Student: The target is cold shock-like protein CspD from Pseudomonadota: MPTGTVKWFNNAKGFGFILPEGGGEDLFAHYSSVEMDGYRTLKAGQPVSFDIEQGDKGLHAKHIRVLKTPASADDSESQDNEKAPNLEDHLITES

The starting antibody Fv, numbered sequentially along its heavy (HC) and light (LC) chains, is: VH: QVQLQESGGDLVKPGGSLRLSCAASGFTATVSYPNWVRQAPGKGLEWLSSILEIIDTINYADSVKGRFTISRDNAKNSLYLQMNSLRAEDTAVYYCARETWEKSEDPLEVYWGQGTLVTVSS VL: QSALTQPPSASGSPGQSVTISCTGTSSDVRNIDFVSWYQQHPGKAPKLMIYEVSKRPSGVPDRFSGSKSGNTASLTVSGLQAEDEADYFCSSDINGKNIVFGGGTKLTVL

Here is the predicted structure of the unmutated complex.
Amino acid sequence: MPTGTVKWFNNAKGFGFILPEGGGEDLFAHYSSVEMDGYRTLKAGQPVSFDIEQGDKGLHAKHIRVLKTPASADDSESQDNEKAPNLEDHLITES
Amino acid sequence: QVQLQESGGDLVKPGGSLRLSCAASGFTATVSYPNWVRQAPGKGLEWLSSILEIIDTINYADSVKGRFTISRDNAKNSLYLQMNSLRAEDTAVYYCARETWEKSEDPLEVYWGQGTLVTVSS
Amino acid sequence: QSALTQPPSASGSPGQSVTISCTGTSSDVRNIDFVSWYQQHPGKAPKLMIYEVSKRPSGVPDRFSGSKSGNTASLTVSGLQAEDEADYFCSSDINGKNIVFGGGTKLTVL
Repeated sequence: MPTGTVKWFNNAKGFGFILPEGGGEDLFAHYSSVEMDGYRTLKAGQPVSFDIEQGDKGLHAKHIRVLKTPASADDSESQDNEKAPNLEDHLITES
Repeated sequence: QVQLQESGGDLVKPGGSLRLSCAASGFTATVSYPNWVRQAPGKGLEWLSSILEIIDTINYADSVKGRFTISRDNAKNSLYLQMNSLRAEDTAVYYCARETWEKSEDPLEVYWGQGTLVTVSS
Repeated sequence: QSALTQPPSASGSPGQSVTISCTGTSSDVRNIDFVSWYQQHPGKAPKLMIYEVSKRPSGVPDRFSGSKSGNTASLTVSGLQAEDEADYFCSSDINGKNIVFGGGTKLTVL
């Protein structure tokens, strides 16, 4: 299972890029490909696993899962599920 | 130099159809998010439709859903808006706007065309 | 029917500061953290002045600044100049799908 680290993710637009472990081309990540409960988003620095799909303009990450949640004391270091519920339409899990 | 150029605005009768075009030049971004936005005379801005090009995800405002169709032609680097069943309230200046990002970091660039006037009148 | 509410007008004298508010209605717009501000002079296309609440694109003077408190974003124009007279619109994305604009604020420089 390919793994990597979230490079950046724009929570309002719902997309960003992942740095693959071991190098190589950065992968496009869209919130609809993120597998998590609640509001689907990613945060820079999160370790993730994913499948790789070839797109027309480069590689896309699919079936994205967060491997490890940073330790936190209620006020997480980034935008995670509890910080982002303001955008409830990002709760789309079906398709 | 990125430039966006709209065309196709015209005077049409209610119930008519019109196709707007937006040609882009100088454009090389990794992620491109073209939009159509309109502005009725003396009024504010209204977002109409977008394509997130990298995955071809299309969205429409409720006000135009079912009547307007956004599309693109990659070979011509062009964006289109097909407008059917036009109404008086569709009278506006129509802008194409394009948001872009690169892979290496989170830069946002936003480009706007000059607008094209659509008048729907009996 | 904008989900973002702005005052219809604002004014100030040259050299003063003016703040324009943009308030999300609680049921329709919740992501005030990613508000953008656009300036529009008559007959011209809008120009991006601020994105992600407080970030300034290259070429925008630092007398334009943005902030937020609760569900209200604010654009502050300090050191007002005649060329700042324009319409100002806030905007936000809704769930990465739709974009909404505020109704706009006409800024007059007295």

Tutor: The structures are computed rather than measured, so every effect on binding is a prediction.

Student: What happens with HC L52N and HC E53D?

Tutor: Predicted binding is greatly reduced. In CDR-H2, HC L52 rests against target F15 and HC E53 grazes target K57, and neither replacement keeps its contact. The binder repositions, separating HC I55 from target F28 and breaking HC K103's backbone hydrogen bond to target W8. Polar asparagine probably suits this aromatic surface poorly.

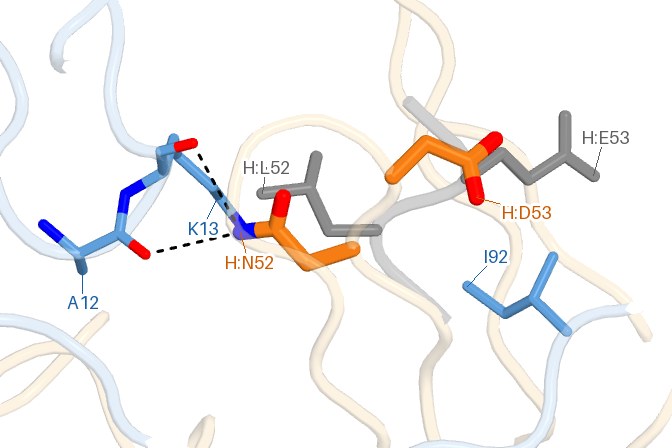
HC L52N and HC E53D, with old side chains gray, new ones orange, and target A12, K13 and I92 blue. Here and below, any dashes link polar atoms that lie close in one sampled model; only those that persist from model to model count as bonds in the text.

Student: What about HC E53R with LC S27E?

Tutor: The pair is predicted to destabilize the complex. Arginine brings a positive charge near target K57, so repulsion is a plausible cause. LC position 27 has no lasting contact with the target in either form.

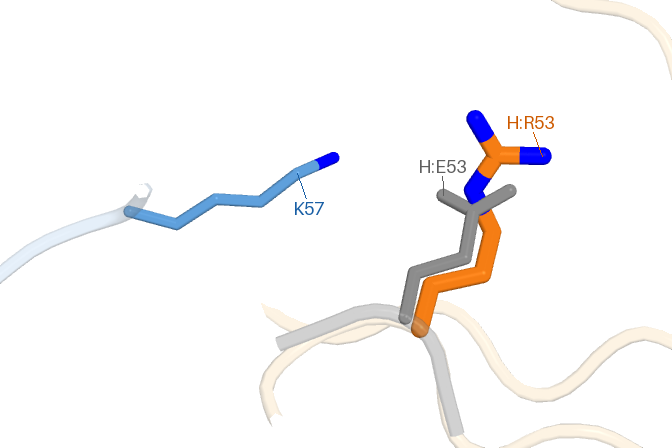
HC E53R with target K57.

Student: How do HC I54Y and LC F34E fare?

Tutor: They reduce predicted binding. The tyrosine keeps isoleucine's contact with target F28 and adds F17, K57 and H60, including a backbone hydrogen bond to H60. But the binder moves, and HC T30 loses target F17 while HC V31 loses target F28. LC E34 keeps target A12 but gives up N11. These losses may outweigh the new contacts.

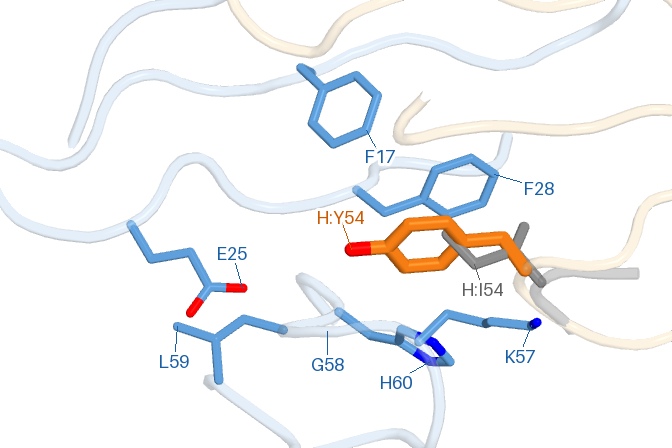
HC I54Y with target F17, F28, K57 and H60.

Student: And HC W101F with LC F34Y?

Tutor: Predicted binding is essentially unchanged. In CDR-H3, the smaller ring still meets target K13 and F15 but no longer reaches W8. In CDR-L1, tyrosine keeps target A12 and trades N11 for N10. The starting sequence remains the working design.

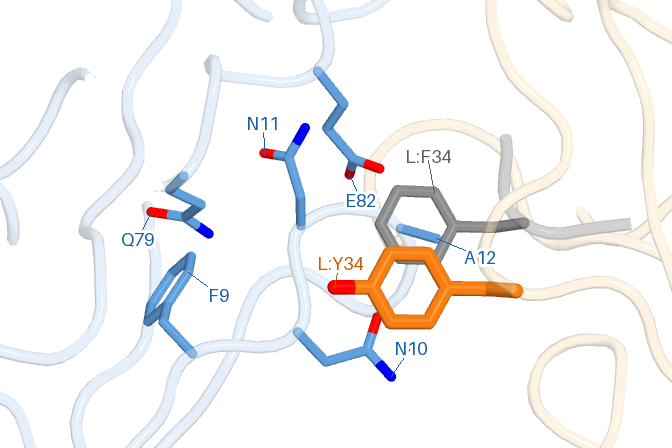
LC F34Y with target N10, N11 and A12.

Student: What do HC E105I and LC K97W do?

Tutor: Together they are predicted to destabilize the complex. HC position 105 loses its backbone hydrogen bond to target W8. LC K97 lies against target I92, whereas the tryptophan only brushes target H90. Neither hydrophobic replacement seems to find a surface to bury itself against.

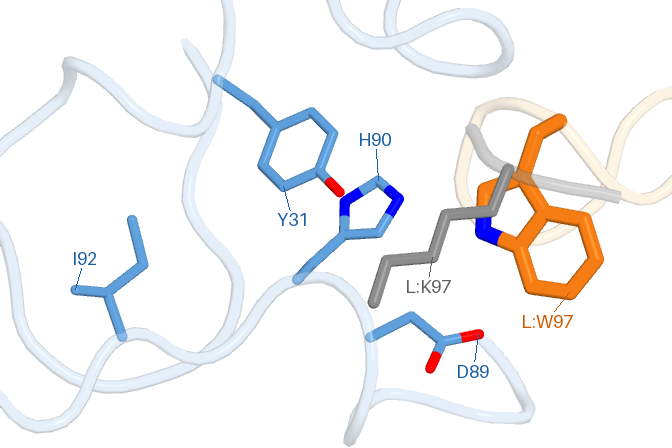
LC K97W with target H90 and I92.

Student: What about HC T30D with HC S104D?

Tutor: Predicted binding is improved, and this becomes the working design. HC S104 hardly reaches target K7, but aspartate forms a salt bridge with it. That plausibly outweighs both the like charge of nearby target D26 and the contact with target F17 lost at HC position 30, though neither mutation is tested alone.

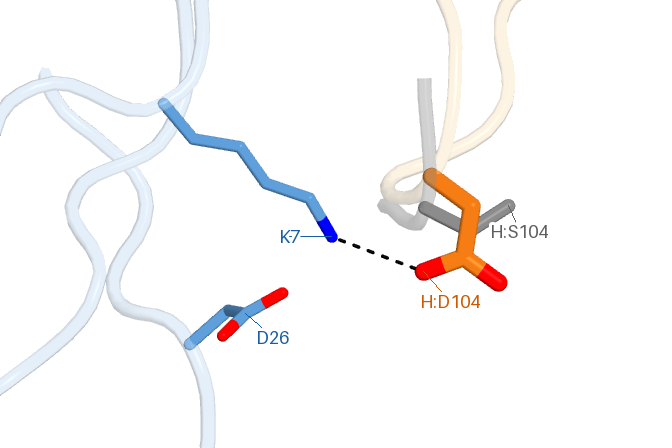
HC S104D with target K7 and D26.

Student: From there, how do HC E105V and LC D93Y fare?

Tutor: Predicted binding is reduced. In CDR-L3, tyrosine stays against target A12 and K13 but cannot replace aspartate's salt bridge to K13, the likely cost. HC position 105 now only skims target W8, with either side chain.

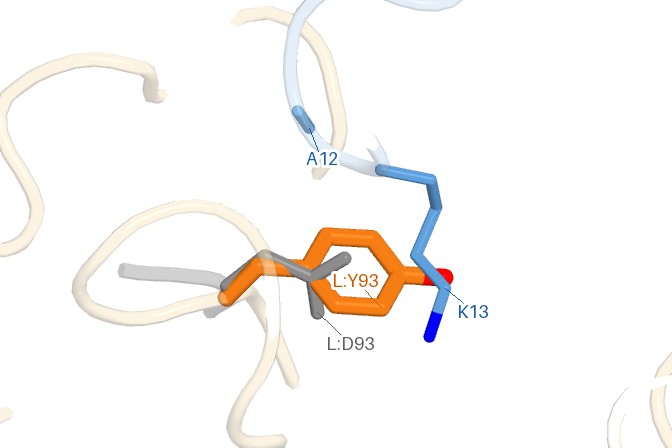
LC D93Y with target A12 and K13.

Student: And HC E105S with LC N95D?

Tutor: They leave predicted binding about the same, so neither is kept. Serine grazes target W8 just as glutamate does. LC N95 has no persistent partner in the working design, and aspartate gains only a faint contact with target Y31.

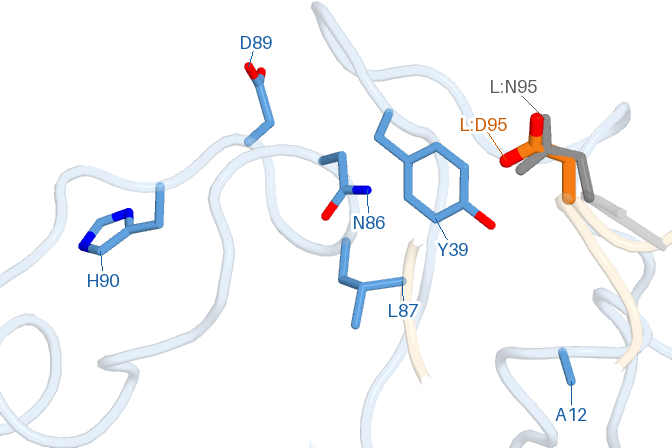
LC N95D with target A12, Y39 and D89.

Student: What follows from HC W101L and HC D104Y?

Tutor: These mutations are predicted to destabilize the complex. Tryptophan spans target W8, K13 and F15, while leucine reaches only F15, and tyrosine gives up the salt bridge to target K7. As the binder resettles, HC Y33 also loses target K13. HC E53 gains a salt bridge to target K57 and LC N95 meets target Y39, apparently too little to compensate.

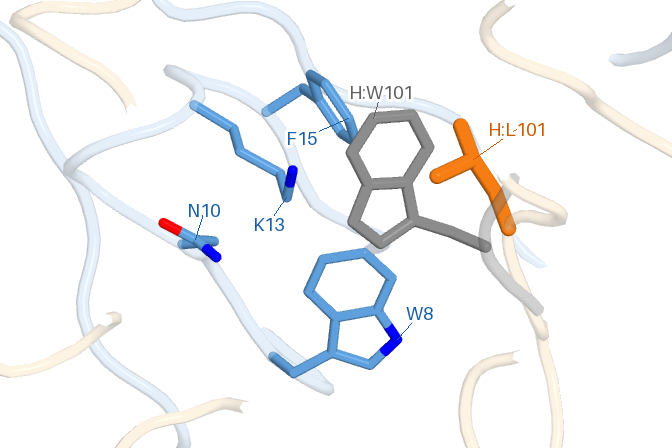
HC W101L with target W8, K13 and F15.

Student: What about HC E105S with HC D106N?

Tutor: Predicted binding is effectively unchanged, and the working design stays. Serine keeps the glancing contact with target W8, and asparagine lies against that ring as aspartate does. Neither negative charge appears necessary here.

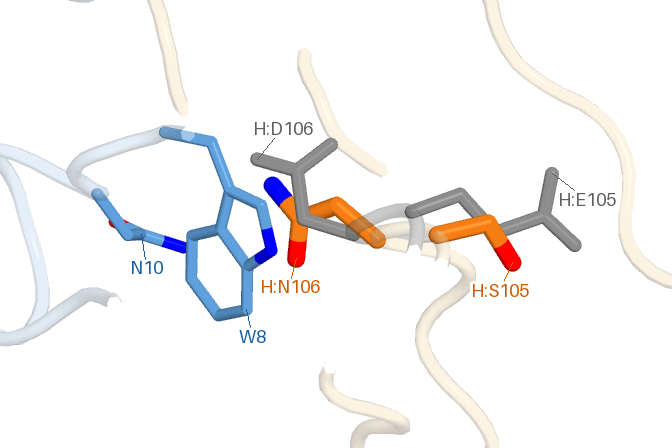
HC D106N and HC E105S with target W8 and N10.

Student: How about HC L52I and LC S27T?

Tutor: This design is predicted to destabilize the complex strongly. Isoleucine loses leucine's contact with target F15, while LC position 27 stays off the target. HC K103 also loses its backbone hydrogen bond to target K7, although HC E53 gains a salt bridge to target K57 and LC N95 engages target A12 and Y31. Since isoleucine and asparagine both miss target F15, leucine's shape probably matters along with its hydrophobicity.

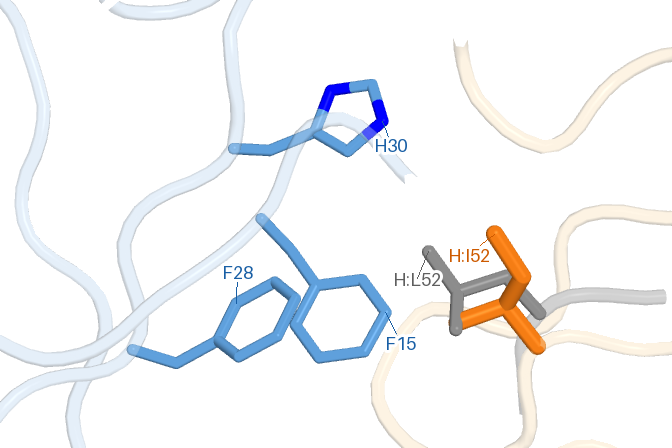
HC L52I with target F15, F28 and H30.

Student: What happens with HC V31A and HC E102D?

Tutor: Predicted binding is sharply reduced. In CDR-H1, valine sits against target F15 and F17, and the shorter alanine holds neither. HC position 102 makes only marginal contacts, with target W8 before and W8 and F17 after. The lost hydrophobic contact is the likelier cause.

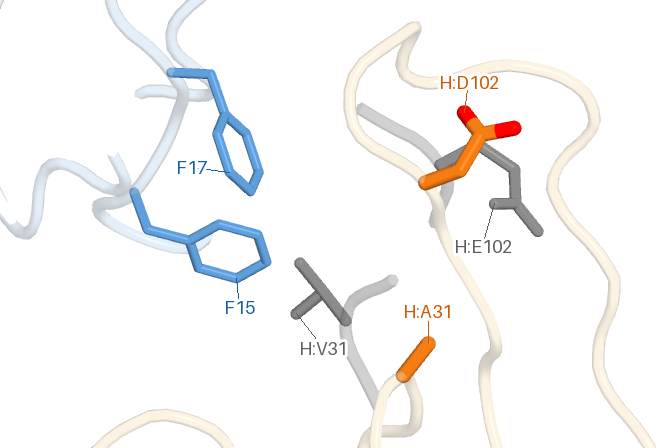
HC V31A and HC E102D with target F15 and F17.

Student: And LC F34L with LC G96E?

Tutor: Predicted binding holds about level, so neither carries forward. Leucine preserves phenylalanine's contacts with target N11 and A12. Where glycine only brushes target A12, glutamate meets target A12, K13 and Y39 and hydrogen-bonds to Y39. The contacts do not explain why this brings no gain.

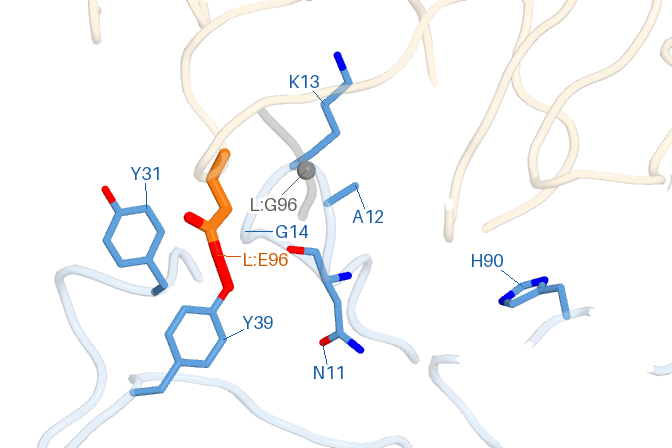
LC G96E with target A12, K13 and Y39.

Student: What do HC W101F and LC F34Y do on the current working design?

Tutor: Again predicted binding is about unchanged, and they are set aside. HC F101 retains target K13 and F15 without W8, while LC Y34 adds target N10 to N11 and A12. Compared with the leucine design, this suggests that an aromatic ring does much of the work at HC position 101.

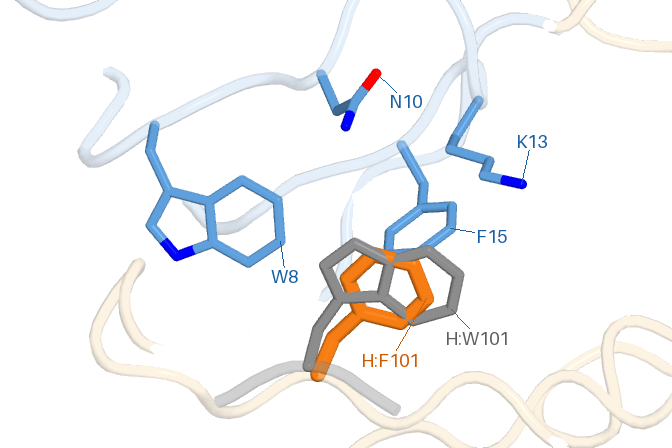
HC W101F with target W8, K13 and F15.

Student: What about HC E105Q with LC D93E?

Tutor: The predicted effect is roughly neutral, so the working design stands. Glutamine still just grazes target W8. LC E93 loses target A12 but preserves the salt bridge to K13, and a change in binder position brings LC I94 to target Y39 and LC N95 to target A12 and Y31. Beside the tyrosine result, this suggests charge matters more than length at LC position 93.

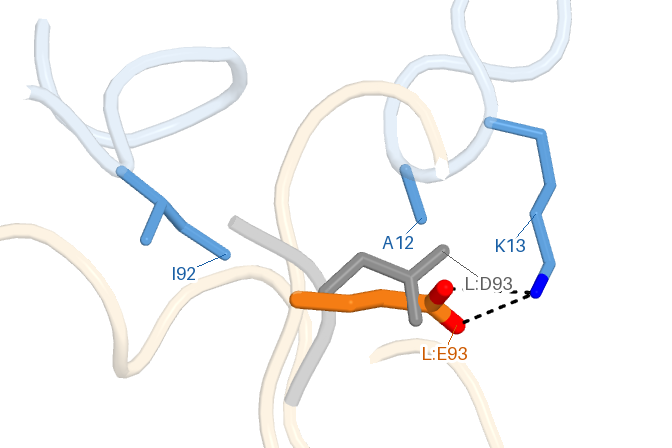
LC D93E with target A12, K13 and I92, the old binder overlaid on the new pose.

Student: How do HC Y33I and HC D106N fare?

Tutor: They are predicted to stabilize the complex, and both join the working design. Isoleucine keeps tyrosine's contact with target K13 but loses F15, asparagine stays against target W8, and the binder settles differently. These contacts offer no clear explanation. HC D106N is neutral alongside HC E105S, which hints at HC Y33I without isolating it.

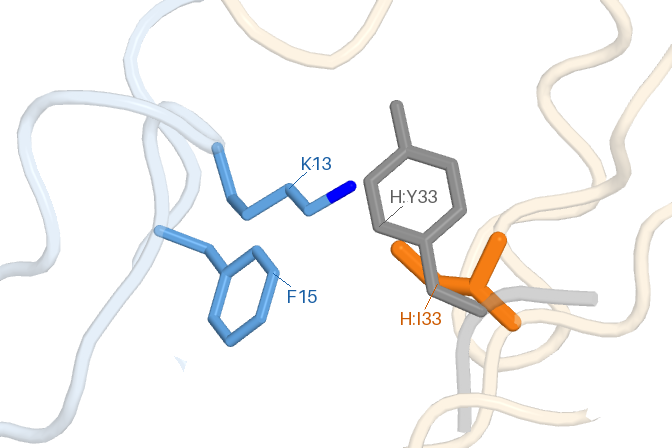
HC Y33I with target K13 and F15.

Student: What happens with HC P107D and LC G96N?

Tutor: Predicted binding is improved, and both are kept. In place of glycine's faint touch on target A12, LC N96 hydrogen-bonds to the target backbone at N11 and A12, bonds to target Y39, and nestles against target K13, G14 and Y31. The binder adjusts, and HC N106 gains a hydrogen bond to target N10. This polar network is a plausible cause. HC position 107 has no stable target contact either way, but removing proline could help by reshaping the loop.

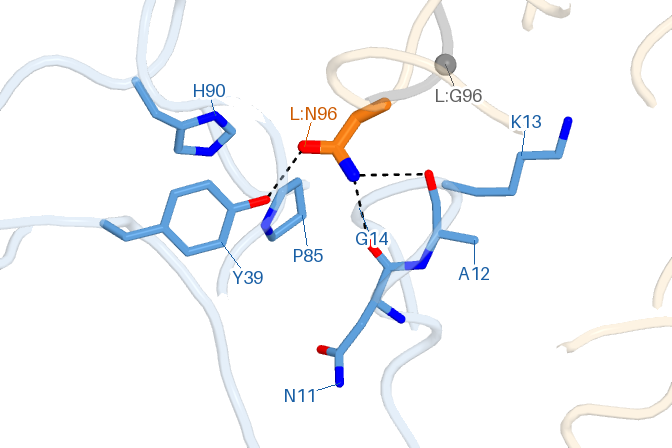
LC G96N with target N11, A12, K13, G14 and Y39, the old binder overlaid on the new pose.

Student: And HC I33D with LC R30Y?

Tutor: Predicted binding is greatly reduced, so both are dropped. Aspartate loses isoleucine's contact with target K13 and forms no salt bridge despite its opposite charge. Tyrosine loses arginine's contacts with target P85 and N86, and the binder moves. Either loss could be responsible.

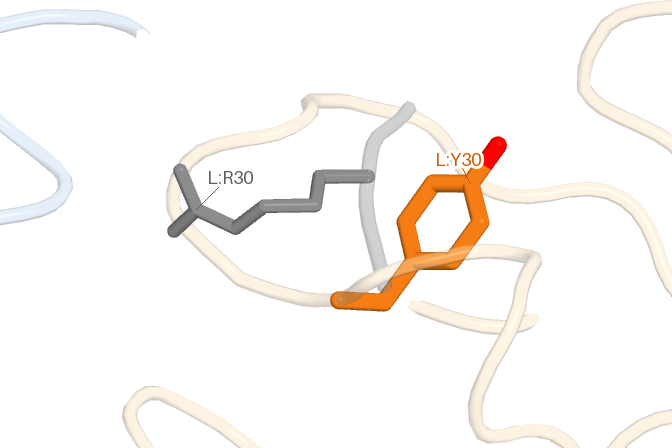
LC R30Y, the old binder overlaid on the new pose, with no target residue close enough to show.

Student: Which design is best overall?

Tutor: The one carrying HC T30D, Y33I, S104D, D106N and P107D with LC G96N. Its predicted binding is greatly improved over the start, and its interface is modeled with confidence. Its sequence is: VH: QVQLQESGGDLVKPGGSLRLSCAASGFTADVSIPNWVRQAPGKGLEWLSSILEIIDTINYADSVKGRFTISRDNAKNSLYLQMNSLRAEDTAVYYCARETWEKDENDLEVYWGQGTLVTVSS VL: QSALTQPPSASGSPGQSVTISCTGTSSDVRNIDFVSWYQQHPGKAPKLMIYEVSKRPSGVPDRFSGSKSGNTASLTVSGLQAEDEADYFCSSDINNKNIVFGGGTKLTVL

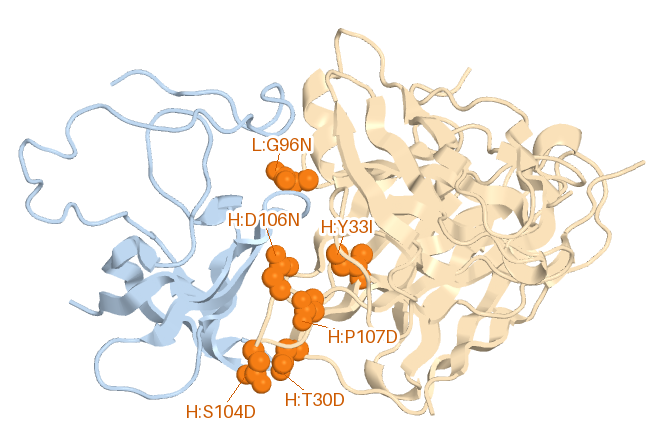
The whole final complex, with the target pale blue, the binder pale orange and side chains that differ from the start as orange spheres.

Student: So what does this target want from a binder?

Tutor: The predictions favor well-fitted hydrophobic side chains over the target's aromatic patch of W8, F15, F17 and F28. That means valine at HC 31, leucine at HC 52, isoleucines at HC 54 and 55, and tryptophan or phenylalanine at HC 101, with HC K103 adding backbone hydrogen bonds to target K7 and W8.

Around that patch, they favor acids placed to pair with lysines: HC D104 for target K7, and HC E99 plus either acid at LC 93 for target K13, which HC I33 also touches. Asparagines at LC 96 and HC 106 supply hydrogen bonds to the target's N10 to A12 loop, and LC R30 reaches target P85 and N86.

They disfavor shrinking HC 31, reshaping HC 52, arginine facing target K57, and tyrosine in place of the salt-bridging acids. Designs with aspartate at HC 33 or branched hydrophobic residues at HC 105 also fare worse. Because the mutations come in pairs, each single-position preference remains an inference.